The starting design was a 66-residue minibinder modelled against a Roadblock/LAMTOR2 domain-containing protein from Cardiobacteriaceae. Its first helix lay across a hydrophobic helical face of the target, while its third strand paired with a target strand.

Target sequence: MATLEDYREKAFVNYCKAALTTFVEETPGVEAVLISTLDGFEITACSRDRDNTESVANLAAVGSSLFALGSSLATQFDLGASRSITIDNEKGKVYIQSISGGENNTLILMLESDQQAMLAHILYGSKKLSDSIGKRLSLMR

Starting binder: MSQEELEELAELLAEGLRRIFPNAEVVVRPVQEPDGTLWFIADLAFIDEGLPPENWPKQRIYIRIN

Predicted complex (target, then binder):
């Protein structure tokens, strides 16, 4: 039997999935995008290739470790809260940033793209996603 | 932030990256922009004993902390 809390969790996940789907459709070169918890638990994901489940899991694990490293050091050196990580190599890009829903309410946005994806489009779309999902996330608490 | 603090943070990032990517040689350097934005550029070379070092796969990571 579904409770009101179950509906809210389901609605948030569905909202996120729809937003990620639109982002992939609108951003040429992005192959996969996901939202995870700080400890690497996947909330939802969208990929251009539907059978890309193993790649998404690997992105979540490595991405959460990279984000945790940056966050730990930013705290140690009192450097502020805004954090992003870009991996750029011959085969493509990985981009990682936070989604903030307020105090103790942070998720991670992670994506991978081919080399042809335009960084400006990734940055714009990621900010749009982060802002919209963060606003929705803040209302759940 | 002093040059000594920047170099300390760069080495701490390199140590953390080596734990995440244990088969990589890692070099990290800081870049501070005029507006105070701090980037760290990490160059990773993934050790492959079957290849000369110049042919080891490379990856560059740009880390913005603030």
């Amino acid at each position: 039997m579904a409770t009101l809390e179950d509906y809210r969790e389901k609605a948030f996940v569905n909202y996120c999935k729809a937003a990620l789907t639109t982002f992939v459709e609108e951003t040429p070169g992005v192959e996969a995008v996901l939202i995870s918890t700080l400890d690497g638990f996947e909330i939802t994901a969208c990929s251009r290739d539907r059978d890309n489940t193993e790649s998404v899991a690997n992105l979540a694990a490595v991405g959460s470790s990279l984000f945790a490293l940056g966050s730990s050091l930013a705290t140690q050196f009192d450097l502020g809260a805004s954090r992003s990580i870009t991996i750029d190599n011959e085969k493509g890009k990985v981009y990682i940033q936070s989604i903030s829903g307020g105090e103790n309410n942070t998720l991670i946005l992670m994506l991978e793209s081919d080399q042809q994806a335009m960084l400006a489009h990734i940055l714009y779309g990621s900010k749009k996603l982060s802002d919209s999902i963060g606003k929705r996330l803040s209302l759940m608490r | 932030m002093s040059q000594e603090e920047l170099e300390e943070l760069a080495e701490l990032l390199a140590e953390g990256l080596r734990r995440i990517f244990p088969n990589a040689e890692v070099v990290v350097r800081p870049v501070q922009e005029p507006d105070g934005t701090l980037w760290f550029i990490a160059d990773l070379a993934f050790i492959d004993e079957g290849l000369p070092p110049e042919n080891w796969p490379k990856q560059r990571i740009y880390i913005r902390i603030n």

Binder L9, L12, L13, L17, I20 and F21 covered a stripe running from target F77 through L73, L69 and L66 to V62. Binder R60, Y62, R64 and N66 made backbone hydrogen bonds to target D88, T86, S84 and S82, respectively. All structures and outcomes here were computed, not measured. Every change is in the binder, and each trial was compared with the best design so far, called the reference.

Trial 1 was I20Y/R60L. Helix residue I20 had rested on target S65, L66 and L69, and strand residue R60 had paired with target D88. Predicted affinity was far lower, and no reliable binding pose emerged. Tyrosine may have been too bulky against the target helix, although the two changes could not be separated.

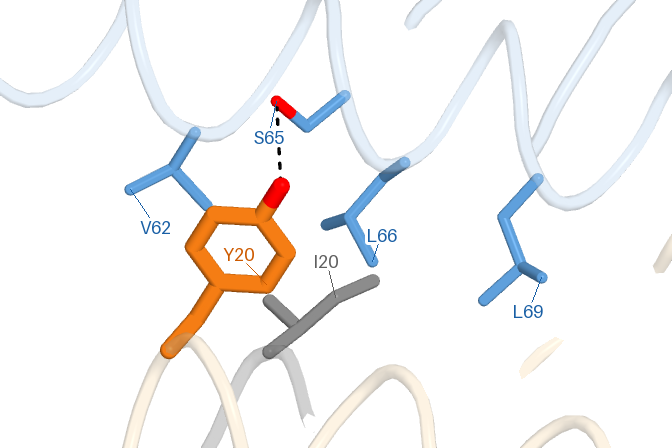
I20Y near target V62, S65, L66 and L69, with the old side chain gray, the new one orange and target residues blue. Throughout, dashed lines are the polar contacts of just the one model drawn; only those that persist from model to model count as bonds in the text.

Trial 2, L9E/R64S, replaced a helix leucine touching target L73 and F77 and a strand arginine paired with target S84. The pair was predicted to impair binding. The model could not place this variant with confidence, but putting a carboxylate against hydrophobic residues was a plausible cost.

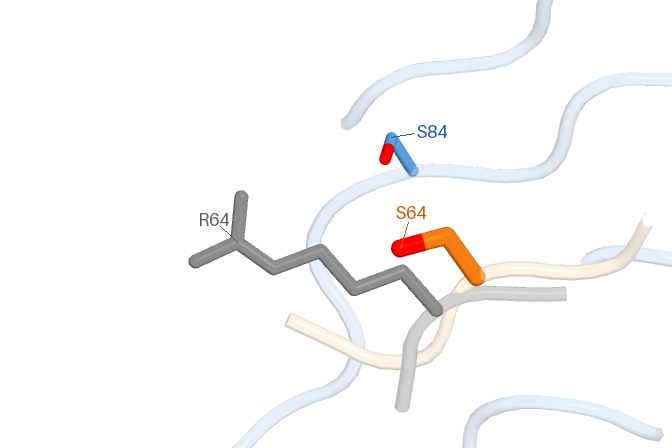
R64S beside target S84.

Trial 3 tried I20N/R60H, again at the contact with target S65, L66 and L69 and the backbone link to target D88. This was expected to be a much weaker binder, and its pose was uncertain. Polar asparagine was probably a poor substitute for isoleucine against two leucines.

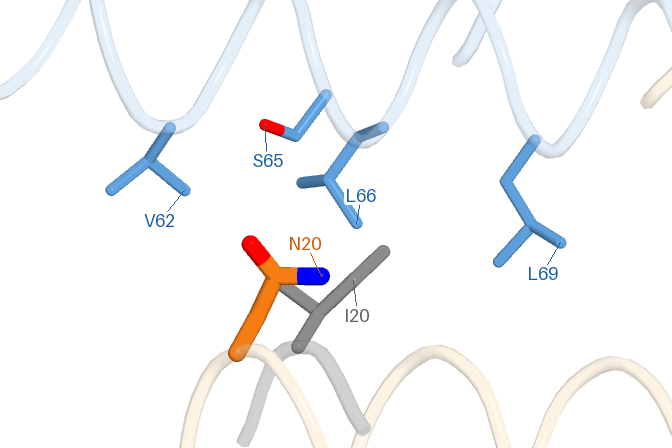
I20N with target V62, S65, L66 and L69.

In trial 4, K58S/N66I altered both ends of the pairing strand, where K58 had grazed target N89 and N66 had bonded to the backbone of target S82. Predicted affinity was lower. With no trustworthy pose, the contacts offered no explanation.

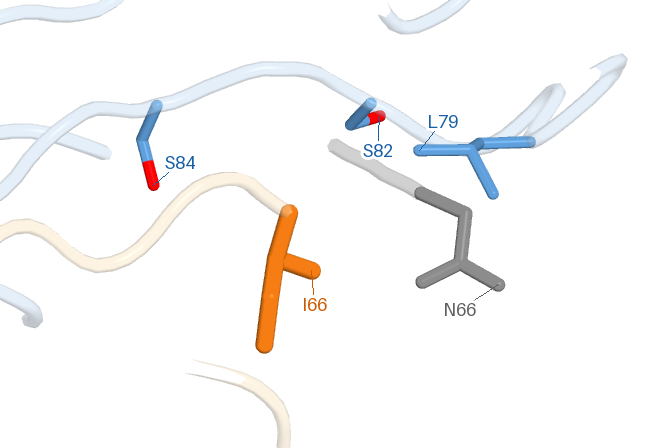
N66I near target L79, S82 and S84.

Trial 5 combined L17Y/F21L. L17 had touched target L69 from the helix, and F21 had reached target V62 from the following loop. The changes were predicted to diminish binding sharply, and the binder's placement was unresolved. Enlarging one side chain while shrinking its neighbor may have spoiled the fit.

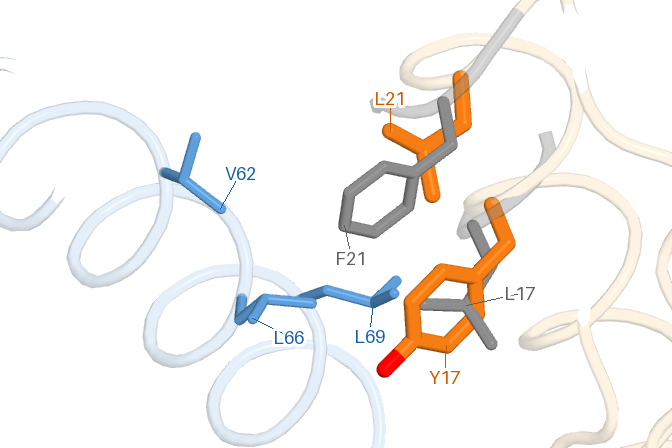
L17Y/F21L overlaid on the earlier pose, with target V62, L66 and L69.

Trial 6, R60D/Y62N, changed the strand residues paired with target D88 and T86. The variant was expected to be a weaker binder and had no dependable pose. Backbone bonds need no particular side chain, but aspartate and asparagine are poor strand formers, and binder D60 might also have repelled target D88.

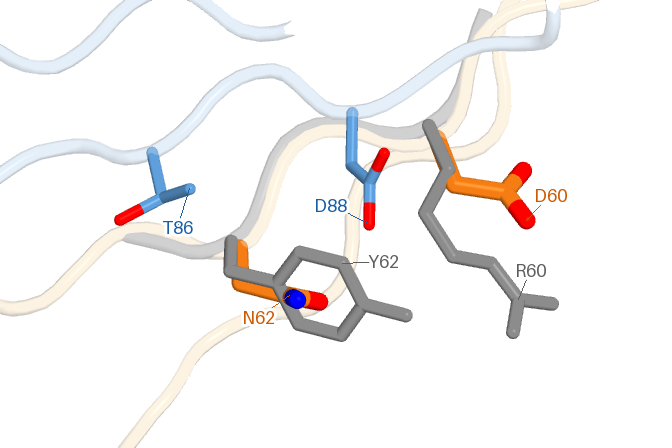
R60D/Y62N overlaid on the earlier pose, with target T86 and D88.

Trial 7 made L9E/I20T at opposite ends of the helix, where L9 had met target L73 and F77 and I20 had met target S65, L66 and L69. Predicted affinity was lower. New contacts could not be assigned, though both changes presumably made the hydrophobic face too polar.

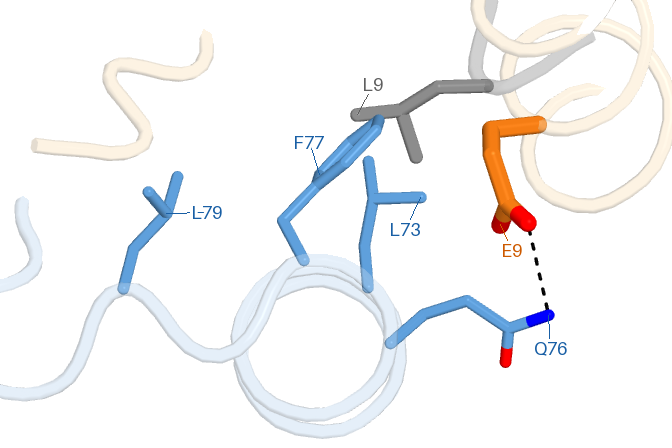
L9E among target L73, Q76, F77 and L79.

Trial 8 was L38Y/N66W. L38, on the second strand, had only brushed target L79, while N66 had paired with target S82. These changes were predicted to impair binding. The large rings might have crowded this corner, but there was no convincing pose to check that against.

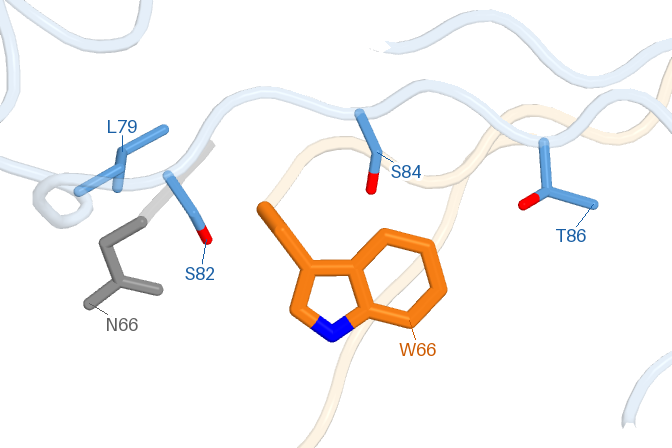
N66W with target L79, S82, S84 and T86.

Trial 9, L9W/K58Q, changed the leucine lying against target L73 and F77 and the lysine skimming target N89. It was expected to give a weaker binder, so the starting design remained the reference. The pose was uncertain, and tryptophan may simply have needed more room than position 9 offered.

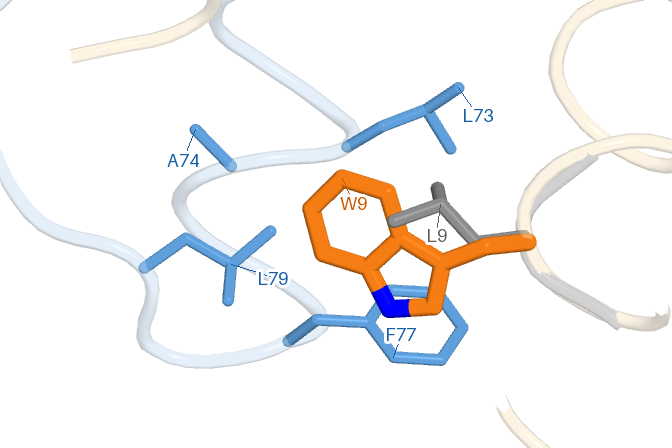
L9W overlaid on the earlier pose, with target L73, A74, F77 and L79.

Trial 10 introduced L9V/R64E, at the helix contact with target L73 and F77 and the backbone link to target S84. Predicted affinity was far higher, and this became the reference. V9 touched only target F77. E64 made backbone bonds to target R83 and S84, plus a further hydrogen bond to S84. Elsewhere, binder L38 settled against target L79, and binder Q59 gained packing and a hydrogen bond with target N89. Compact valine may have let the binder seat better, while glutamate removed a positive charge beside target R83. Neither change was tested alone.

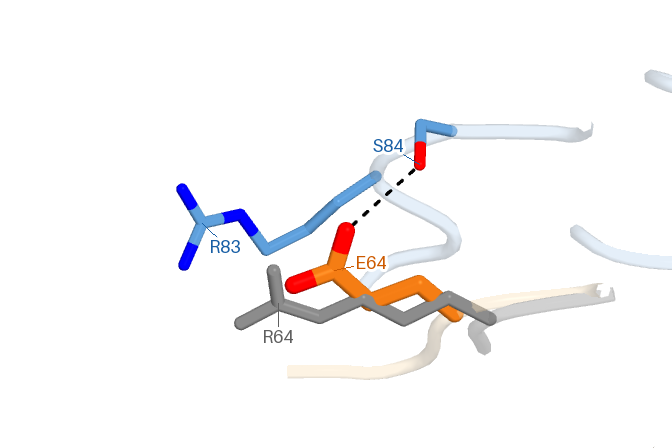
R64E beside target R83 and S84.

Trial 11 added G16Y/F21I to this new reference. Helix residue G16 had scarcely reached target L69, and F21 had rested on target V62. The pair was predicted to diminish binding greatly. Y16 contacted target L69 and L73, but I21 found no steady partner. Binder M1 and E8 also lost target F77, and binder L12 lost target L73. Tyrosine may have wedged the helices apart while isoleucine lacked the ring's reach, so a new local contact came with wider losses.

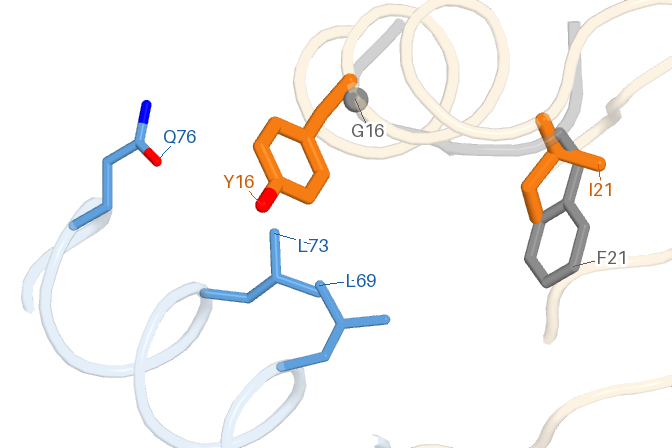
G16Y/F21I with target L69, L73 and Q76, the old binder overlaid on the new pose.

Trial 12, L13F/L17I, changed successive helix turns. Both leucines had touched target L69, and L13 had also touched target L73. The changes were predicted to boost binding and were carried forward together. F13 kept the old contacts and added target G70, I17 only grazed target L66 and L69, and binder I61 now reached target L66. The ring may have filled space over the glycine, while the reshaped position 17 may have let its neighbors pack better.

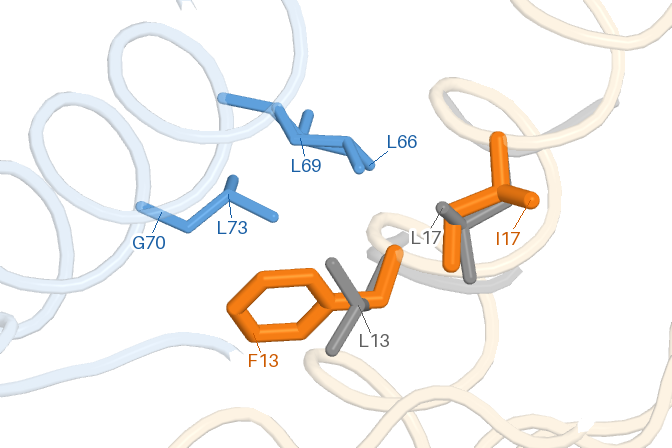
L13F/L17I against target L66, L69, G70 and L73.

Trial 13 was F13L/R60H, removing the ring over target L69, G70 and L73 and changing the residue paired with target D88. Predicted affinity was about the same, and the reference stayed. L13 lost target G70, but binder V9 picked up target L79 and binder I65 picked up target S82, perhaps in compensation. H60 kept the backbone bond, which suggested that I20N had been the larger problem in trial 3.

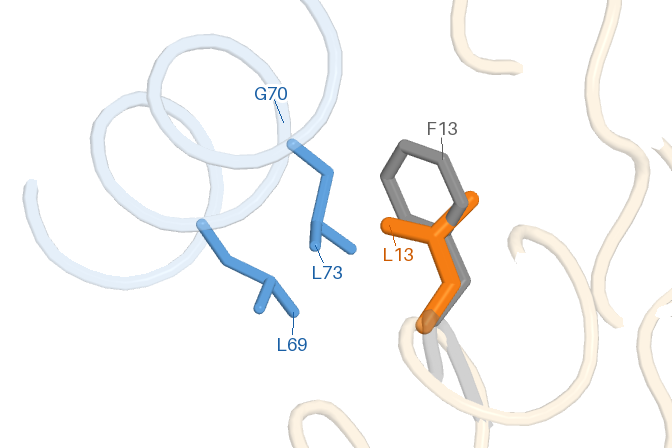
F13L with target L69, G70 and L73.

In trial 14, V9Y/F40W enlarged the valine touching target F77 and the second-strand phenylalanine touching target L79. The result was expected to be a far weaker binder. Y9 still met target F77, but W40 hardly reached target L79. Binder M1, L12 and F13 lost target F77, L73 and G70, respectively. Extra bulk probably displaced the helix, consistent with the earlier L9W variant.

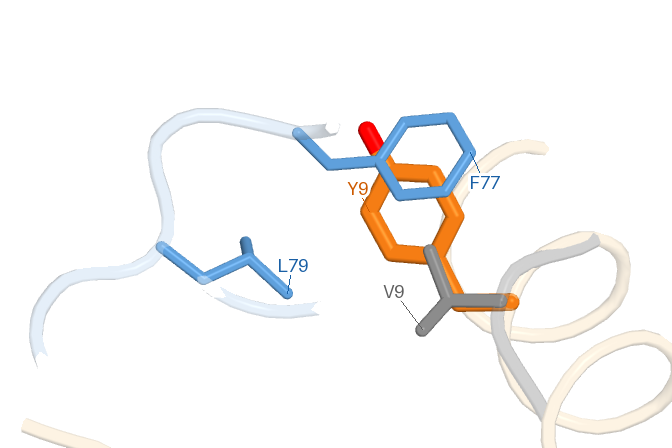
V9Y beside target F77 and L79.

Trial 15 tested E8R/Q59E. Helix residue E8 had no persistent contact in the reference, while Q59 lay against target I87 and N89 and hydrogen-bonded to the latter. Predicted affinity was essentially unchanged, and neither change was kept. R8 likewise found no steady partner, and E59 preserved the contacts, probably because glutamate resembles glutamine in shape and also accepts hydrogen bonds.

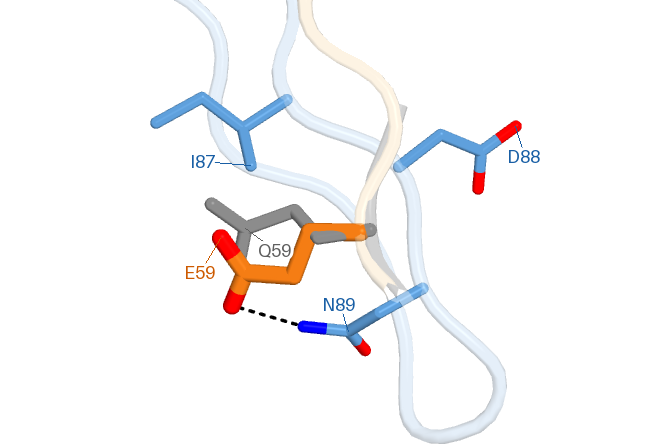
Q59E near target I87, D88 and N89.

Trial 16, M1E/N66I, altered both termini. M1 had touched target F77 and L79, while N66 by now paired with target A81 and leaned on target R83. Binding was predicted to be similar, leaving the reference in place. E1 lost the methionine's contacts, whereas I66 kept the asparagine's. Binder V9 gained target L79, and binder E64 exchanged packing against target R83 for a salt bridge. Gains and losses may have balanced.

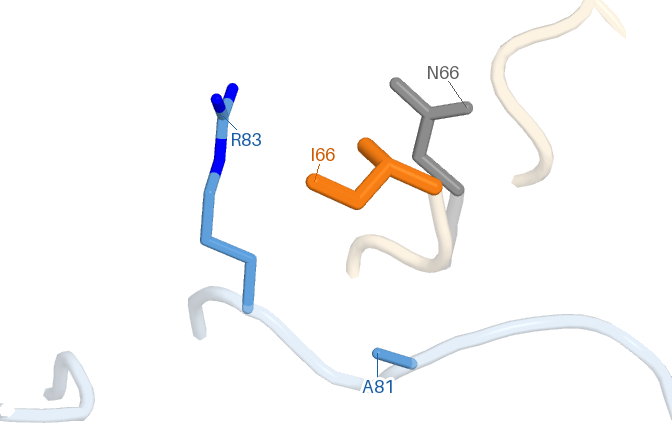
N66I with target A81 and R83.

Trial 17 combined M1V/F13L, changing the contact with target F77 and L79 and the ring over target L69, G70 and L73. Predicted affinity stayed about level, and the reference was retained. V1 held only target L79 and L13 lost target G70, while binder V9 and I65 again gained target L79 and S82, respectively. The repeated tolerance of F13L hinted that L17I mattered in trial 12, though no variant isolated it.

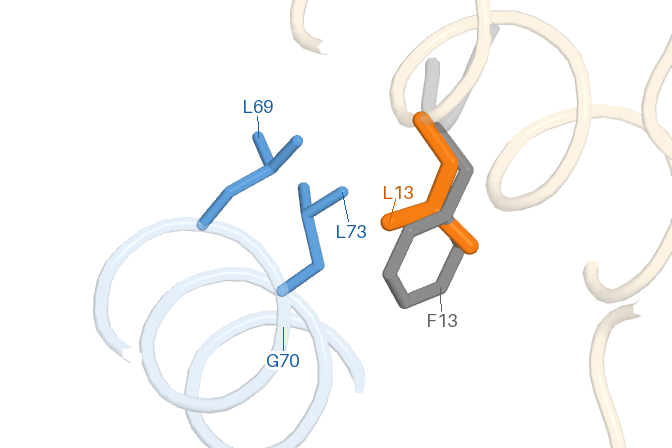
F13L alongside target L69, G70 and L73.

The best design overall came from trial 12 and carried L9V/L13F/L17I/R64E. It had a confidently modelled interface and was expected to be a far stronger binder than the start.

Final binder: MSQEELEEVAELFAEGIRRIFPNAEVVVRPVQEPDGTLWFIADLAFIDEGLPPENWPKQRIYIEIN

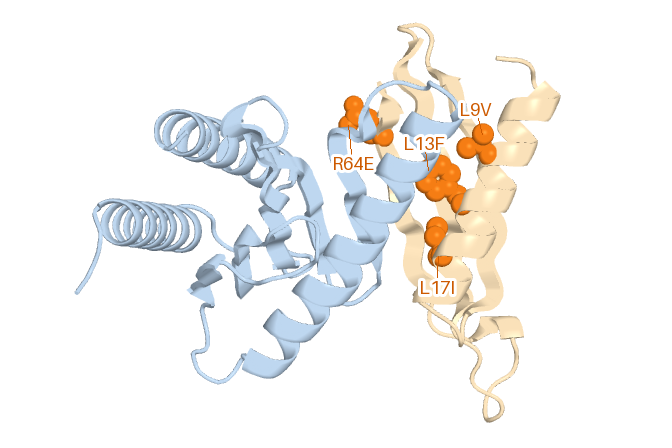
The final complex, with the target pale blue, the binder pale orange and side chains that differ from the start as orange spheres.

Against this target, the predictions favored a hydrophobic helix face with carefully sized side chains. That meant compact valine at binder position 9 against target F77, leucine at 12, phenylalanine or leucine at 13 over target L69 and L73, and isoleucine at 17. Binder I20 and F21 covered the end near target V62 and L66, and every variant replacing either had lower predicted affinity. Binder L38 and F40 covered target L79.

The predictions also favored an intact pairing strand, with backbone bonds from binder positions 60, 62, 64 and 66 and isoleucines packing at 61, 63 and 65. Glutamate at 64 suited the neighborhood of target R83, and glutamine or glutamate at 59 could bond to target N89. Binder positions 1, 8, 60 and 66 tolerated some substitutions. Because all changes came in pairs, individual warnings are inferences, but the predictions argued against polar residues at 9 or 20, large aromatics at 9, 16, 17 or 20, bigger rings at 38 or 40, tryptophan at 66, and poor strand formers at 60 and 62.